# Fitting a minibinder to a bacterial pyrimidine 5-nucleotidase

This site on a bacterial pyrimidine 5-nucleotidase posed a problem of mixed chemistry. Aromatic side chains lay among acidic loops and charged helices, so a binder had to cover nonpolar surface while accommodating polar groups that are costly to pull away from water. The starting design was a helical minibinder of 89 residues.

Target sequence: MPFDPARVDCWIFDLDNTLYPASVQLFDQIDVLMGRFIAELLGCDLAEARRVQKMYFHDHGTTLAGLMHYHAVDPRDFLSYVHAIDMGVLSKAPRIADKLRALPGQRLIFTNADGPYAERVLDALGITDCFDGMWDIHAMEYRPKPEMSAYTSLVERFGIDPERAVFVEDSARNLSPAKGLGMQTVWIDMATDWGDRAKDDAAIDLVIDDLERWLDSVAAELARPRPLG

Starting binder sequence: MTVLERMMRFLEFLLDDEEELEVIRENIERVLDILASDGFDKEAKRKAAQELKAVLEEFFDANGVSEFGQEFALEYLRNLLAAEYRAKR

The predicted pose of the binder on its target:
């Protein structure tokens, strides 16, 4: 079914690499703070902290998972510490903000990131007031996209009718569960996506390569007289 | 730190063999060059990125990286490639 913006009353956006390019400089700062957190927790130097990071990542898939397993670290404490970084590399996006505000209905952030971190990103971009709500890794109970529970809990929390919602993402695999619930799906085609094009094409209603131009096309479509039918 | 350096620093958490890491480094360098080049269309760039994924999966499997660890690693590395690609456009 072709994408139809006139049906949409809920516009759901991923954050990283959808609304802005996620900077390597942000990741560099977070990595430094992860080592510092472990060094302080264990009373060791940074070289030993890095060995611990490696061991926990290997054994549990992430440093945080290992910290939770071996040291009962509260994920909120860890994430607030490691995300205390300088957002100065990000620039305000007033044209995107204006176009987001023009969308009818509600607008939501659906991010695998920590919500306080995501809010600082939105603030740095100047688009916080464009959104009516956020669904983050804590709200997902640490079962992130593309796990179906992340999507069903989002729908329940915000009273979403999936058939009147659209999900916009740069990772094609994250669109499949949304399509399974009946949402319209928009893929920002980054050549770097590792999805299976044949399988993922069935779950994608619209392919775009520029968010701002797509928002312009949506505004133009919504301004057109709609035939009854 | 460059995207290449960031990716390699991350992969050192999963892989210890210097020869394997050097093969991966060469594959990442090739993909980054292709992504940066105007001489390749988007489909060719996508194919190069997908070939890198297959190389990474082969080394992760050979080194016993857990299914969860592989999923996280691939998503993290994909995000770094996407950020680099988008920043240059």
């Amino acid at each position: 079914m072709p994408f139809d913006p006139a049906r949409v009353d809920c516009w759901i956006f991923d954050l990283d690499n959808t609304l802005y390019p996620a900077s390597v400089q942000l990741f560099d700062q977070i990595d430094v703070l992860m080592g510092r957190f472990i060094a302080e927790l264990l009373g060791c130097d940074l070289a030993e902290a890095r060995r611990v990071q490696k061991m926990y990542f290997h054994d549990h898939g992430t440093t945080l998972a290992g910290l939770m397993h071996y040291h009962a670290v509260d994920p909120r404490d860890f994430l607030s510490y490691v995300h205390a970084i300088d957002m100065g590399v990000l620039s305000k996006a007033p044209r995107i903000a204006d176009k987001l505000r023009a969308l009818p209905g509600q607008r939501l952030i659906f991010t695998n990131a920590d919500g306080p971190y995501a809010e600082r990103v939105l603030d740095a971009l100047g688009i916080t007031d464009c959104f009516d709500g956020m669904w983050d890794i804590h709200a997902m109970e640490y079962r992130p996209k593309p796990e179906m529970s992340a999507y069903t809990s989002l729908v329940e929390r915000f009273g979403i009718d999936p058939e009147r919602a659209v999900f916009v993402e740069d990772s094609a695999r994250n669109l499949s569960p949304a399509k399974g619930l009946g949402m319209q799906t928009v893929w920002i085609d980054m050549a770097t996506d590792w999805g299976d094009r044949a399988k993922d094409d069935a779950a994608i209603d619209l392919v775009i390569d520029d968010l701002e131009r797509w928002l312009d096309s949506v505004a133009a479509e919504l301004a057109r007289p709609r035939p009854l039918g | 730190m460059t995207v290449l350096e960031r990716m390699m620093r991350f992969l050192e958490f999963l892989l210890d063999d210097e020869e394997e890491l050097e093969v991966i480094r060469e594959n990442i360098e090739r993909v980054l060059d292709i992504l940066a080049s105007d001489g390749f269309d988007k489909e060719a760039k996508r194919k190069a990125a997908q070939e890198l994924k297959a190389v990474l999966e082969e080394f992760f499997d050979a080194n016993g990286v857990s299914e969860f660890g592989q999923e996280f690693a691939l998503e993290y590395l994909r995000n770094l490639l996407a950020a680099e690609y988008r920043a240059k456009r």

All structures were computed rather than measured, so every effect on binding is a prediction. Each trial made one swap in the incumbent, the best binder up to that point, and only an improvement was carried forward.

## Trial 1: R46D

Against the target, the R46D form was predicted to perform worse than the starting design. In the binder's third helix, R46 had formed a salt bridge with target D189 and lain against target A191 and R197, despite sharing the latter's positive charge. The shorter aspartate touched only target G195.

Reversing the charge removed a possible repulsion, but it also broke the salt bridge, which probably mattered more. A new pairing of binder K53 with target D196 did not make up the difference, and arginine stayed.

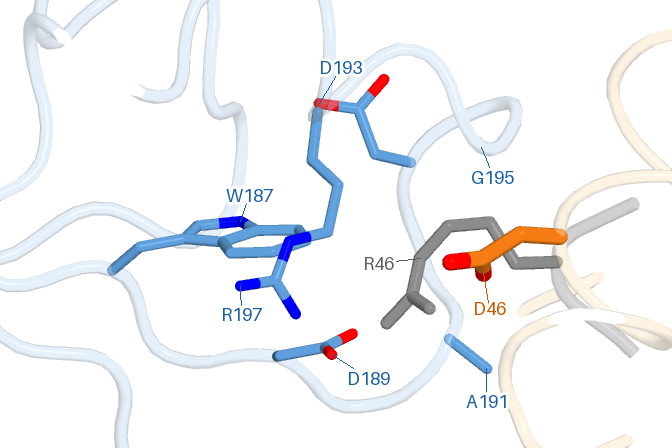
Binder swap R46D near target D189, A191, G195 and R197, with the old side chain in gray, the new one in orange and target residues in blue. Each close-up shows one of several predicted models, with close polar atoms joined by dashes; only those that persist from model to model count as bonds in the text.

## Trial 2: L80K

The L80K variant was expected to lose affinity for the target. L80, in the binder's fourth helix, had rested against target F27, and lysine still reached that ring.

Keeping a contact does not mean keeping its chemistry. Lysine's hydrocarbon stem can lie along an aromatic ring, but its charged tip needs water or a polar partner, which this nonpolar spot probably supplied poorly. Leucine was retained.

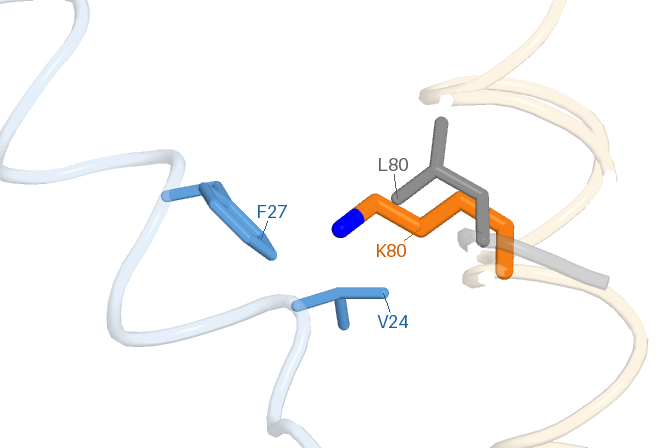
Binder swap L80K beside target V24 and F27.

## Trial 3: F13M

Incorporating F13M was predicted to boost affinity. F13, in the binder's first helix, had lain across R50, Q53, K54 and F57 of a target helix. Methionine kept all of these neighbors except Q53. Elsewhere, binder Q50 met target W194 and binder Y76 met target F27, while binder R46 left target A191.

The stems of arginine and lysine, together with a phenyl ring, make an uneven nonpolar surface, and flexible methionine may have followed it better than rigid phenylalanine. This variant became the incumbent.

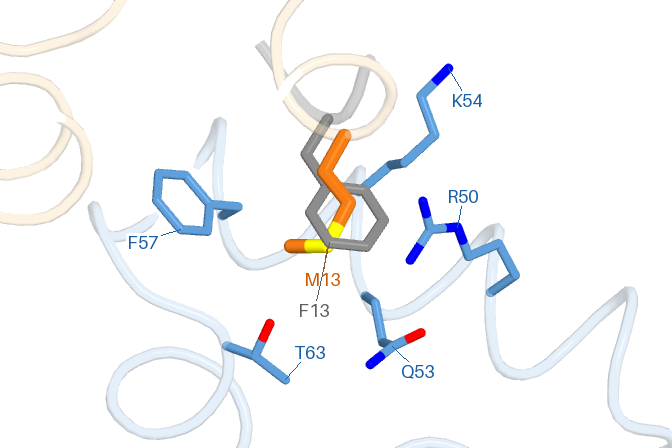
Binder swap F13M among target R50, Q53, K54 and F57.

## Trial 4: L14Y

In the model, the L14Y variant associated with the target about as readily as the incumbent. L14, in the binder's first helix, had touched target F57 and made a backbone hydrogen bond to target H58. Tyrosine kept the F57 contact but bonded to the backbone of target G61 instead.

Exchanging one hydrogen bond for another over similar packing seemed an even trade, and leucine remained.

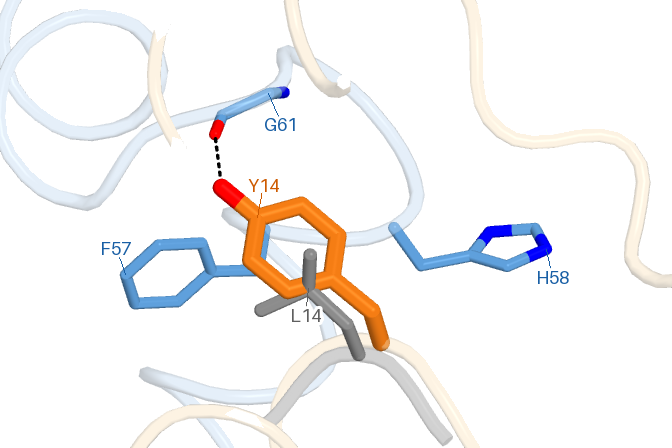
Binder swap L14Y near target F57, H58 and G61.

## Trial 5: R46M

The R46M form was predicted to perform far worse against the target than the incumbent. Methionine gave up arginine's salt bridge to target D189. It still touched target R197, and it settled against target A191 with a hydrogen bond between the two backbones. Binder K42 also lost its hydrogen bond to the backbone of target D189, and binder Y85 left target T192.

As with aspartate, losing the charge pair was the likely cost, although the contacts did not explain why methionine fared worse than a reversed charge. The swap was dropped.

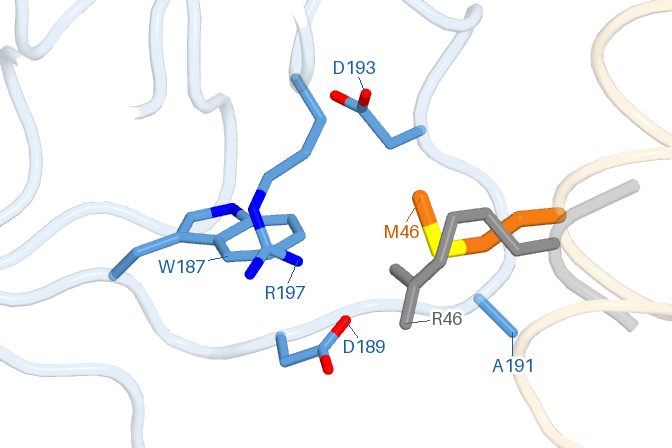
Binder swap R46M near target D189, A191 and R197.

## Trial 6: A83L

The A83L variant was expected to lose a great deal of affinity. A83, in the binder's fourth helix, had touched A22 in a target loop. Leucine kept that contact and extended to target S23, V24 and F27, while binder Q50 and L74 lost contact with target W194 and binder F68 left target T62.

The larger side chain probably acted as a wedge, adding local contacts while disturbing the fit farther away. Alanine stayed.

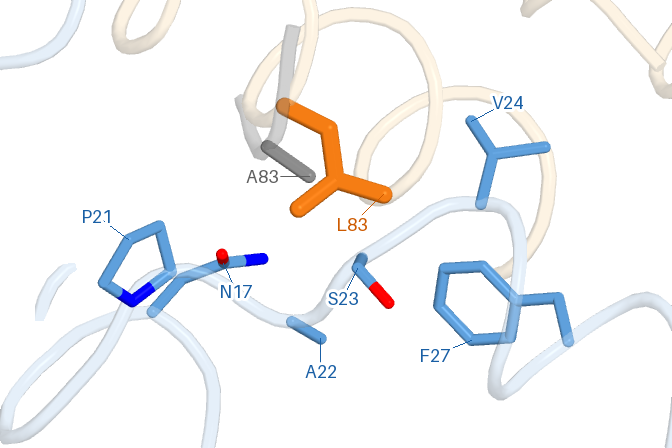
Binder swap A83L beside target A22, S23, V24 and F27.

## Trial 7: F68E

Incorporating F68E left predicted affinity essentially unaltered. F68, in the binder's fourth helix, had covered G61 and T62 of a target loop, whereas glutamate only grazed G61. Binder R89 gained a hydrogen bond to the backbone of target D209, and binder M13 lost touch with target R50.

The ring apparently contributed little, perhaps because the position was exposed enough for a charged replacement to remain hydrated. With no gain, the incumbent stood.

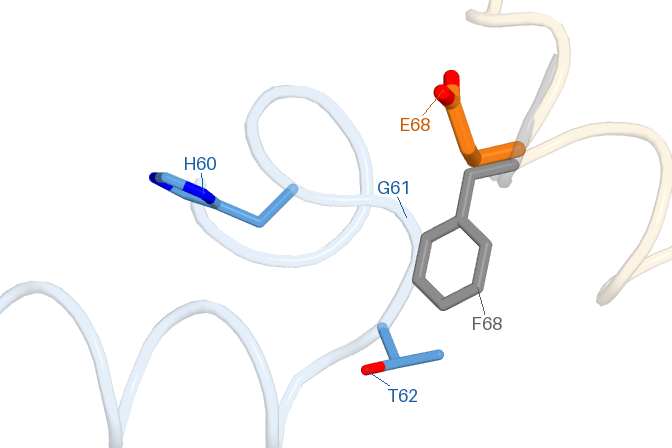
Binder swap F68E near target H60, G61 and T62.

## Trial 8: R46Q

The R46Q variant was computed to associate less readily than the incumbent. Glutamine replaced the salt bridge to target D189 with a hydrogen bond, and touched target A191 in place of target R197.

A neutral amide can donate a hydrogen bond to a carboxylate but lacks the attraction of an opposite charge. Acidic, nonpolar and neutral polar replacements had now all fallen short, suggesting that this position relied on arginine's charge and reach. R46 was kept.

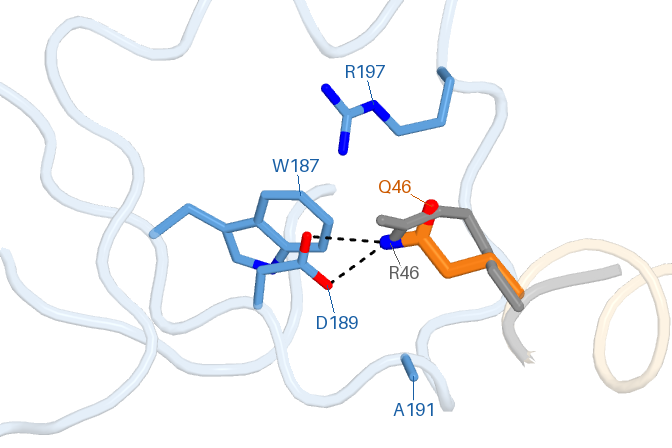
Binder swap R46Q beside target D189, A191 and R197.

## Trial 9: M13Q

Against the target, the modeled M13Q form performed worse than the incumbent. Glutamine made a hydrogen bond to target Q53 but gave up methionine's packing against target R50, K54 and F57.

The two side chains are similar in length and flexibility, so the difference pointed to polarity. Phenylalanine and methionine had both covered this patch with nonpolar atoms, and a hydrogen bond competing with water was probably a poor substitute. Methionine remained.

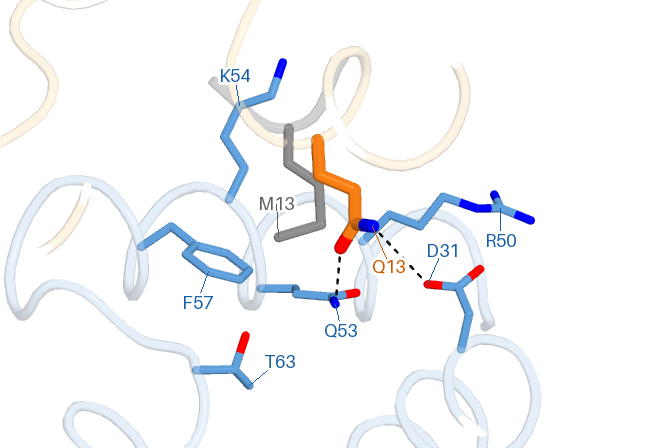
Binder swap M13Q among target R50, Q53, K54 and F57.

## Trial 10: L56K

The L56K variant was predicted to suffer a large loss of affinity. L56, in the binder's third helix, had pressed against target W194. With lysine, the binder could not be placed reliably on the target, so its new contacts were unknown.

A charge here might have disrupted the nonpolar surroundings of the tryptophan, or the packing of the binder's own helices, but neither explanation could be confirmed. Leucine stayed.

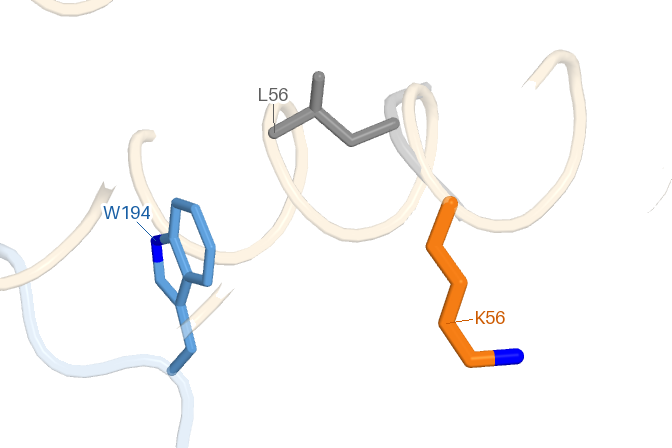
Binder swap L56K near target W194, with the variant overlaid on the incumbent's pose.

## Trial 11: Q50N

Incorporating Q50N was not expected to alter affinity appreciably. Q50, in the binder's third helix, had hydrogen-bonded to the backbone of target D193 and G195 and leaned on target W194. Asparagine, shorter by a methylene, kept only the tryptophan contact.

Those hydrogen bonds apparently brought little net benefit, perhaps because water could satisfy the same groups. The swap was not carried forward.

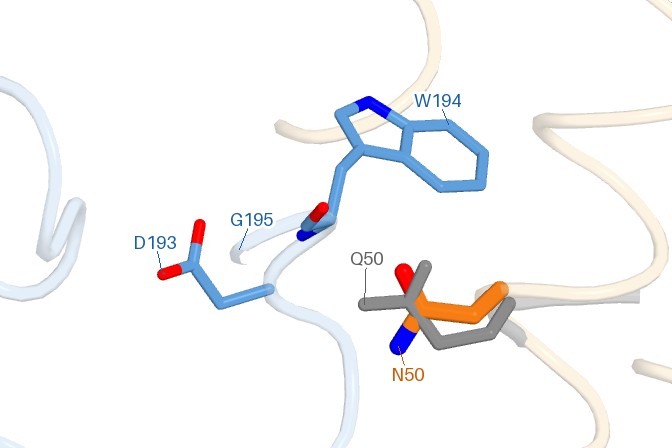
Binder swap Q50N beside target D193, W194 and G195.

## Trial 12: R78V

The R78V variant was predicted to associate far less readily than the incumbent. From the binder's fourth helix, R78 had formed a salt bridge with target D170 and run alongside target S171, D193 and W194. Valine touched only target T192 and W194. Farther off, binder M1 lost its contacts with target D28, and binder R6 left target F27.

Arginine seemed to serve both chemistries of these loops, offering charge to the acids and a long packing surface to the tryptophan. Short, neutral valine could replace little of that, and R78 was retained.

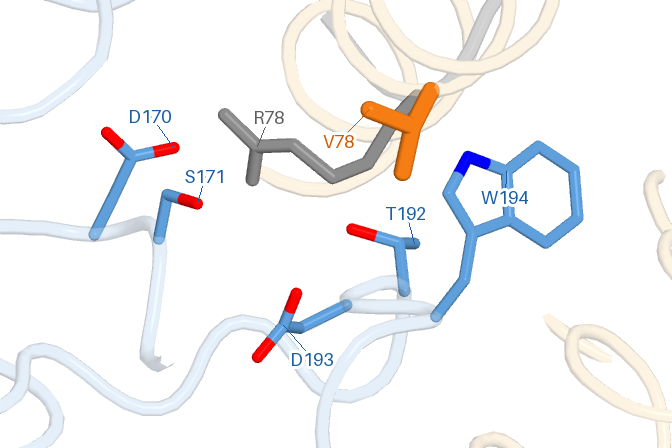
Binder swap R78V among target D170, S171, T192, D193 and W194.

## Trial 13: K45V

Against the target, the K45V form was predicted to perform better than the incumbent. K45, in the binder's third helix, had scarcely reached target A191, whereas valine sat against it. Nearby, binder R46 also met target A191, binder Q50 touched target G195, and binder K53 formed a salt bridge with target D196. Binder L35 and A49 lost contact with target T192, and binder R46 no longer lay against target R197.

A compact nonpolar side chain plausibly suited alanine's methyl group, though the rearrangement along this target loop may also have contributed. K45V joined F13M in the new incumbent.

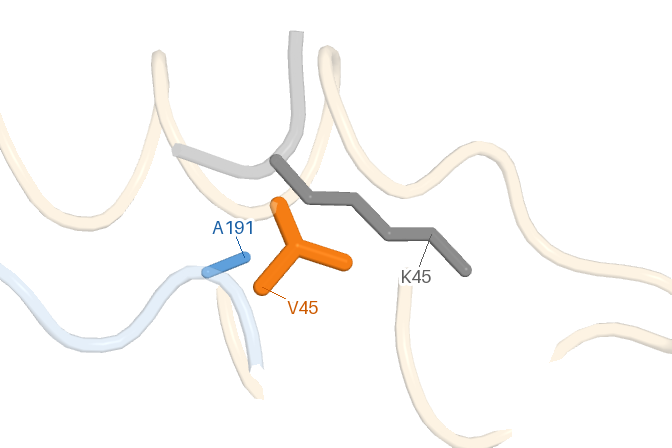
Binder swap K45V beside target A191.

## Trial 14: R86Q

The R86Q variant was expected to gain affinity for the target. R86, late in the binder's fourth helix, had contacted target N17, Y20, P21 and M190 and hydrogen-bonded to the backbone of target T18 and L19. Glutamine kept the P21 and M190 contacts and made a hydrogen bond to N17. Binder R89 switched its salt bridge from target D209 to D210.

Arginine had lacked an acidic partner here, so a smaller, neutral amide may have paid less for leaving water. The swap was added to the incumbent.

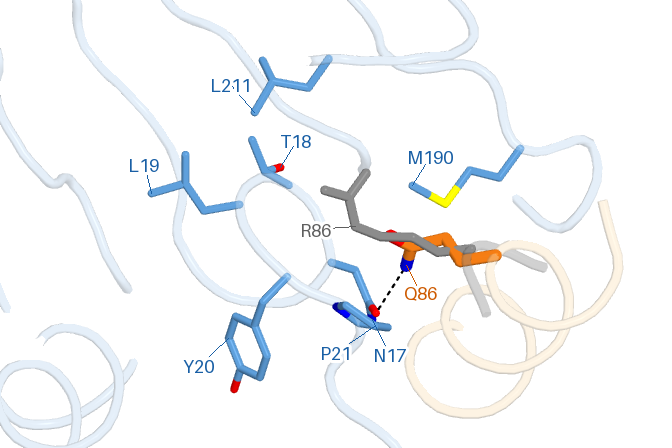
Binder swap R86Q among target N17, T18, L19, Y20, P21 and M190.

## Trial 15: L56M

Incorporating L56M made little difference to computed affinity. Methionine lay against target W194, as the binder's leucine had.

Set beside the lysine result, this suggested that nonpolar character mattered more at this position than exact shape. The incumbent kept leucine.

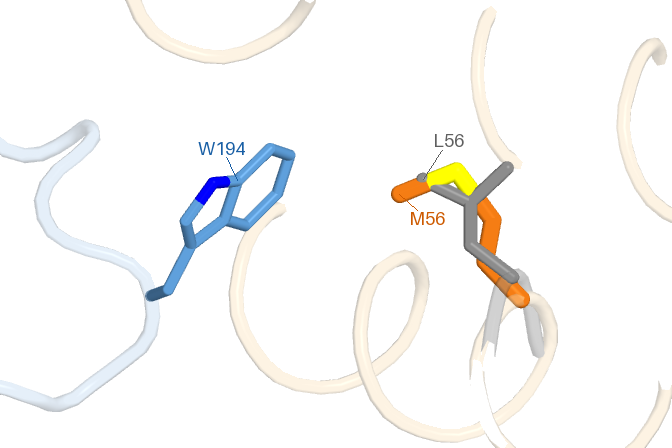
Binder swap L56M beside target W194.

## Trial 16: F72L

The F72L variant was modeled as associating about as readily as the incumbent. F72, in the binder's fourth helix, had touched target F57 and T62, while leucine reached only T62. Binder F68 lost its own contact with target T62, and binder R46 came near the like charge of target R197.

The ring seemed dispensable, possibly because the binder's first helix still covered target F57. The swap was not adopted.

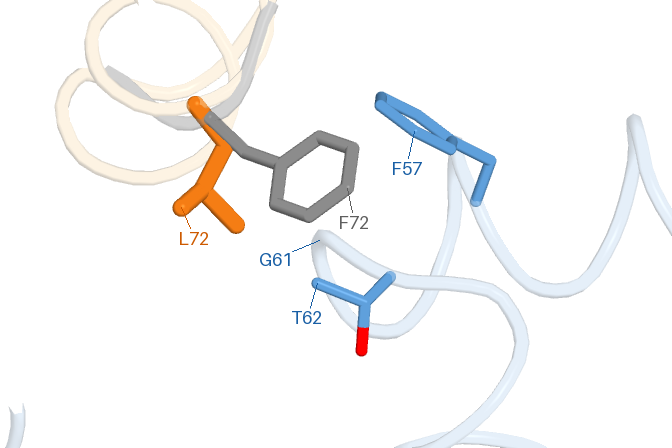
Binder swap F72L near target F57, G61 and T62.

## The final design

The best design overall carried F13M, K45V and R86Q. It was predicted to bind far better than the starting design, and its interface was modeled with confidence.

Final binder sequence: MTVLERMMRFLEMLLDDEEELEVIRENIERVLDILASDGFDKEAVRKAAQELKAVLEEFFDANGVSEFGQEFALEYLRNLLAAEYQAKR

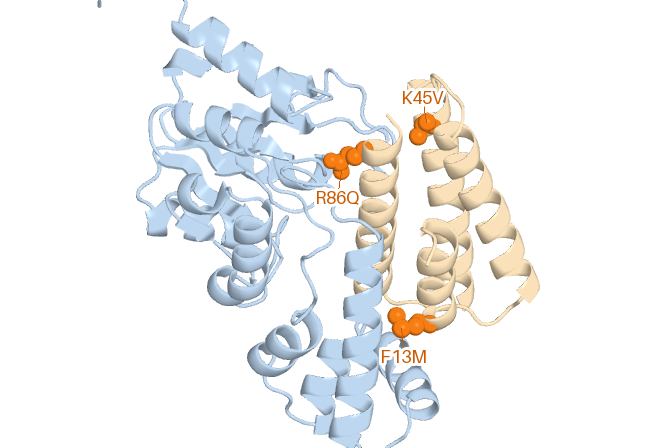
The whole final complex, with the target in pale blue, the binder in pale orange and the side chains changed by F13M, K45V and R86Q as orange spheres.

## What this target wanted from a binder

The predictions favored positive charge where it met a target acid, notably binder R46 at target D189 and binder R78 at target D170. Binder R6, R9 and K42 made similar pairings but were never varied. At binder position 86, which had no acidic partner, neutral glutamine was preferred.

Nonpolar patches favored nonpolar binder side chains: methionine at 13 against target F57 and its neighbors, valine at 45 against target A191, leucine or methionine at 56 against target W194, and leucine at 80 against target F27. Binder position 83 did better with small alanine, while positions 14, 50, 68 and 72 tolerated the replacements tried without benefiting.

The predictions argued against removing the binder's arginines at 46 and 78, putting lysine at 56 or 80, making position 13 polar, or adding bulk at 83.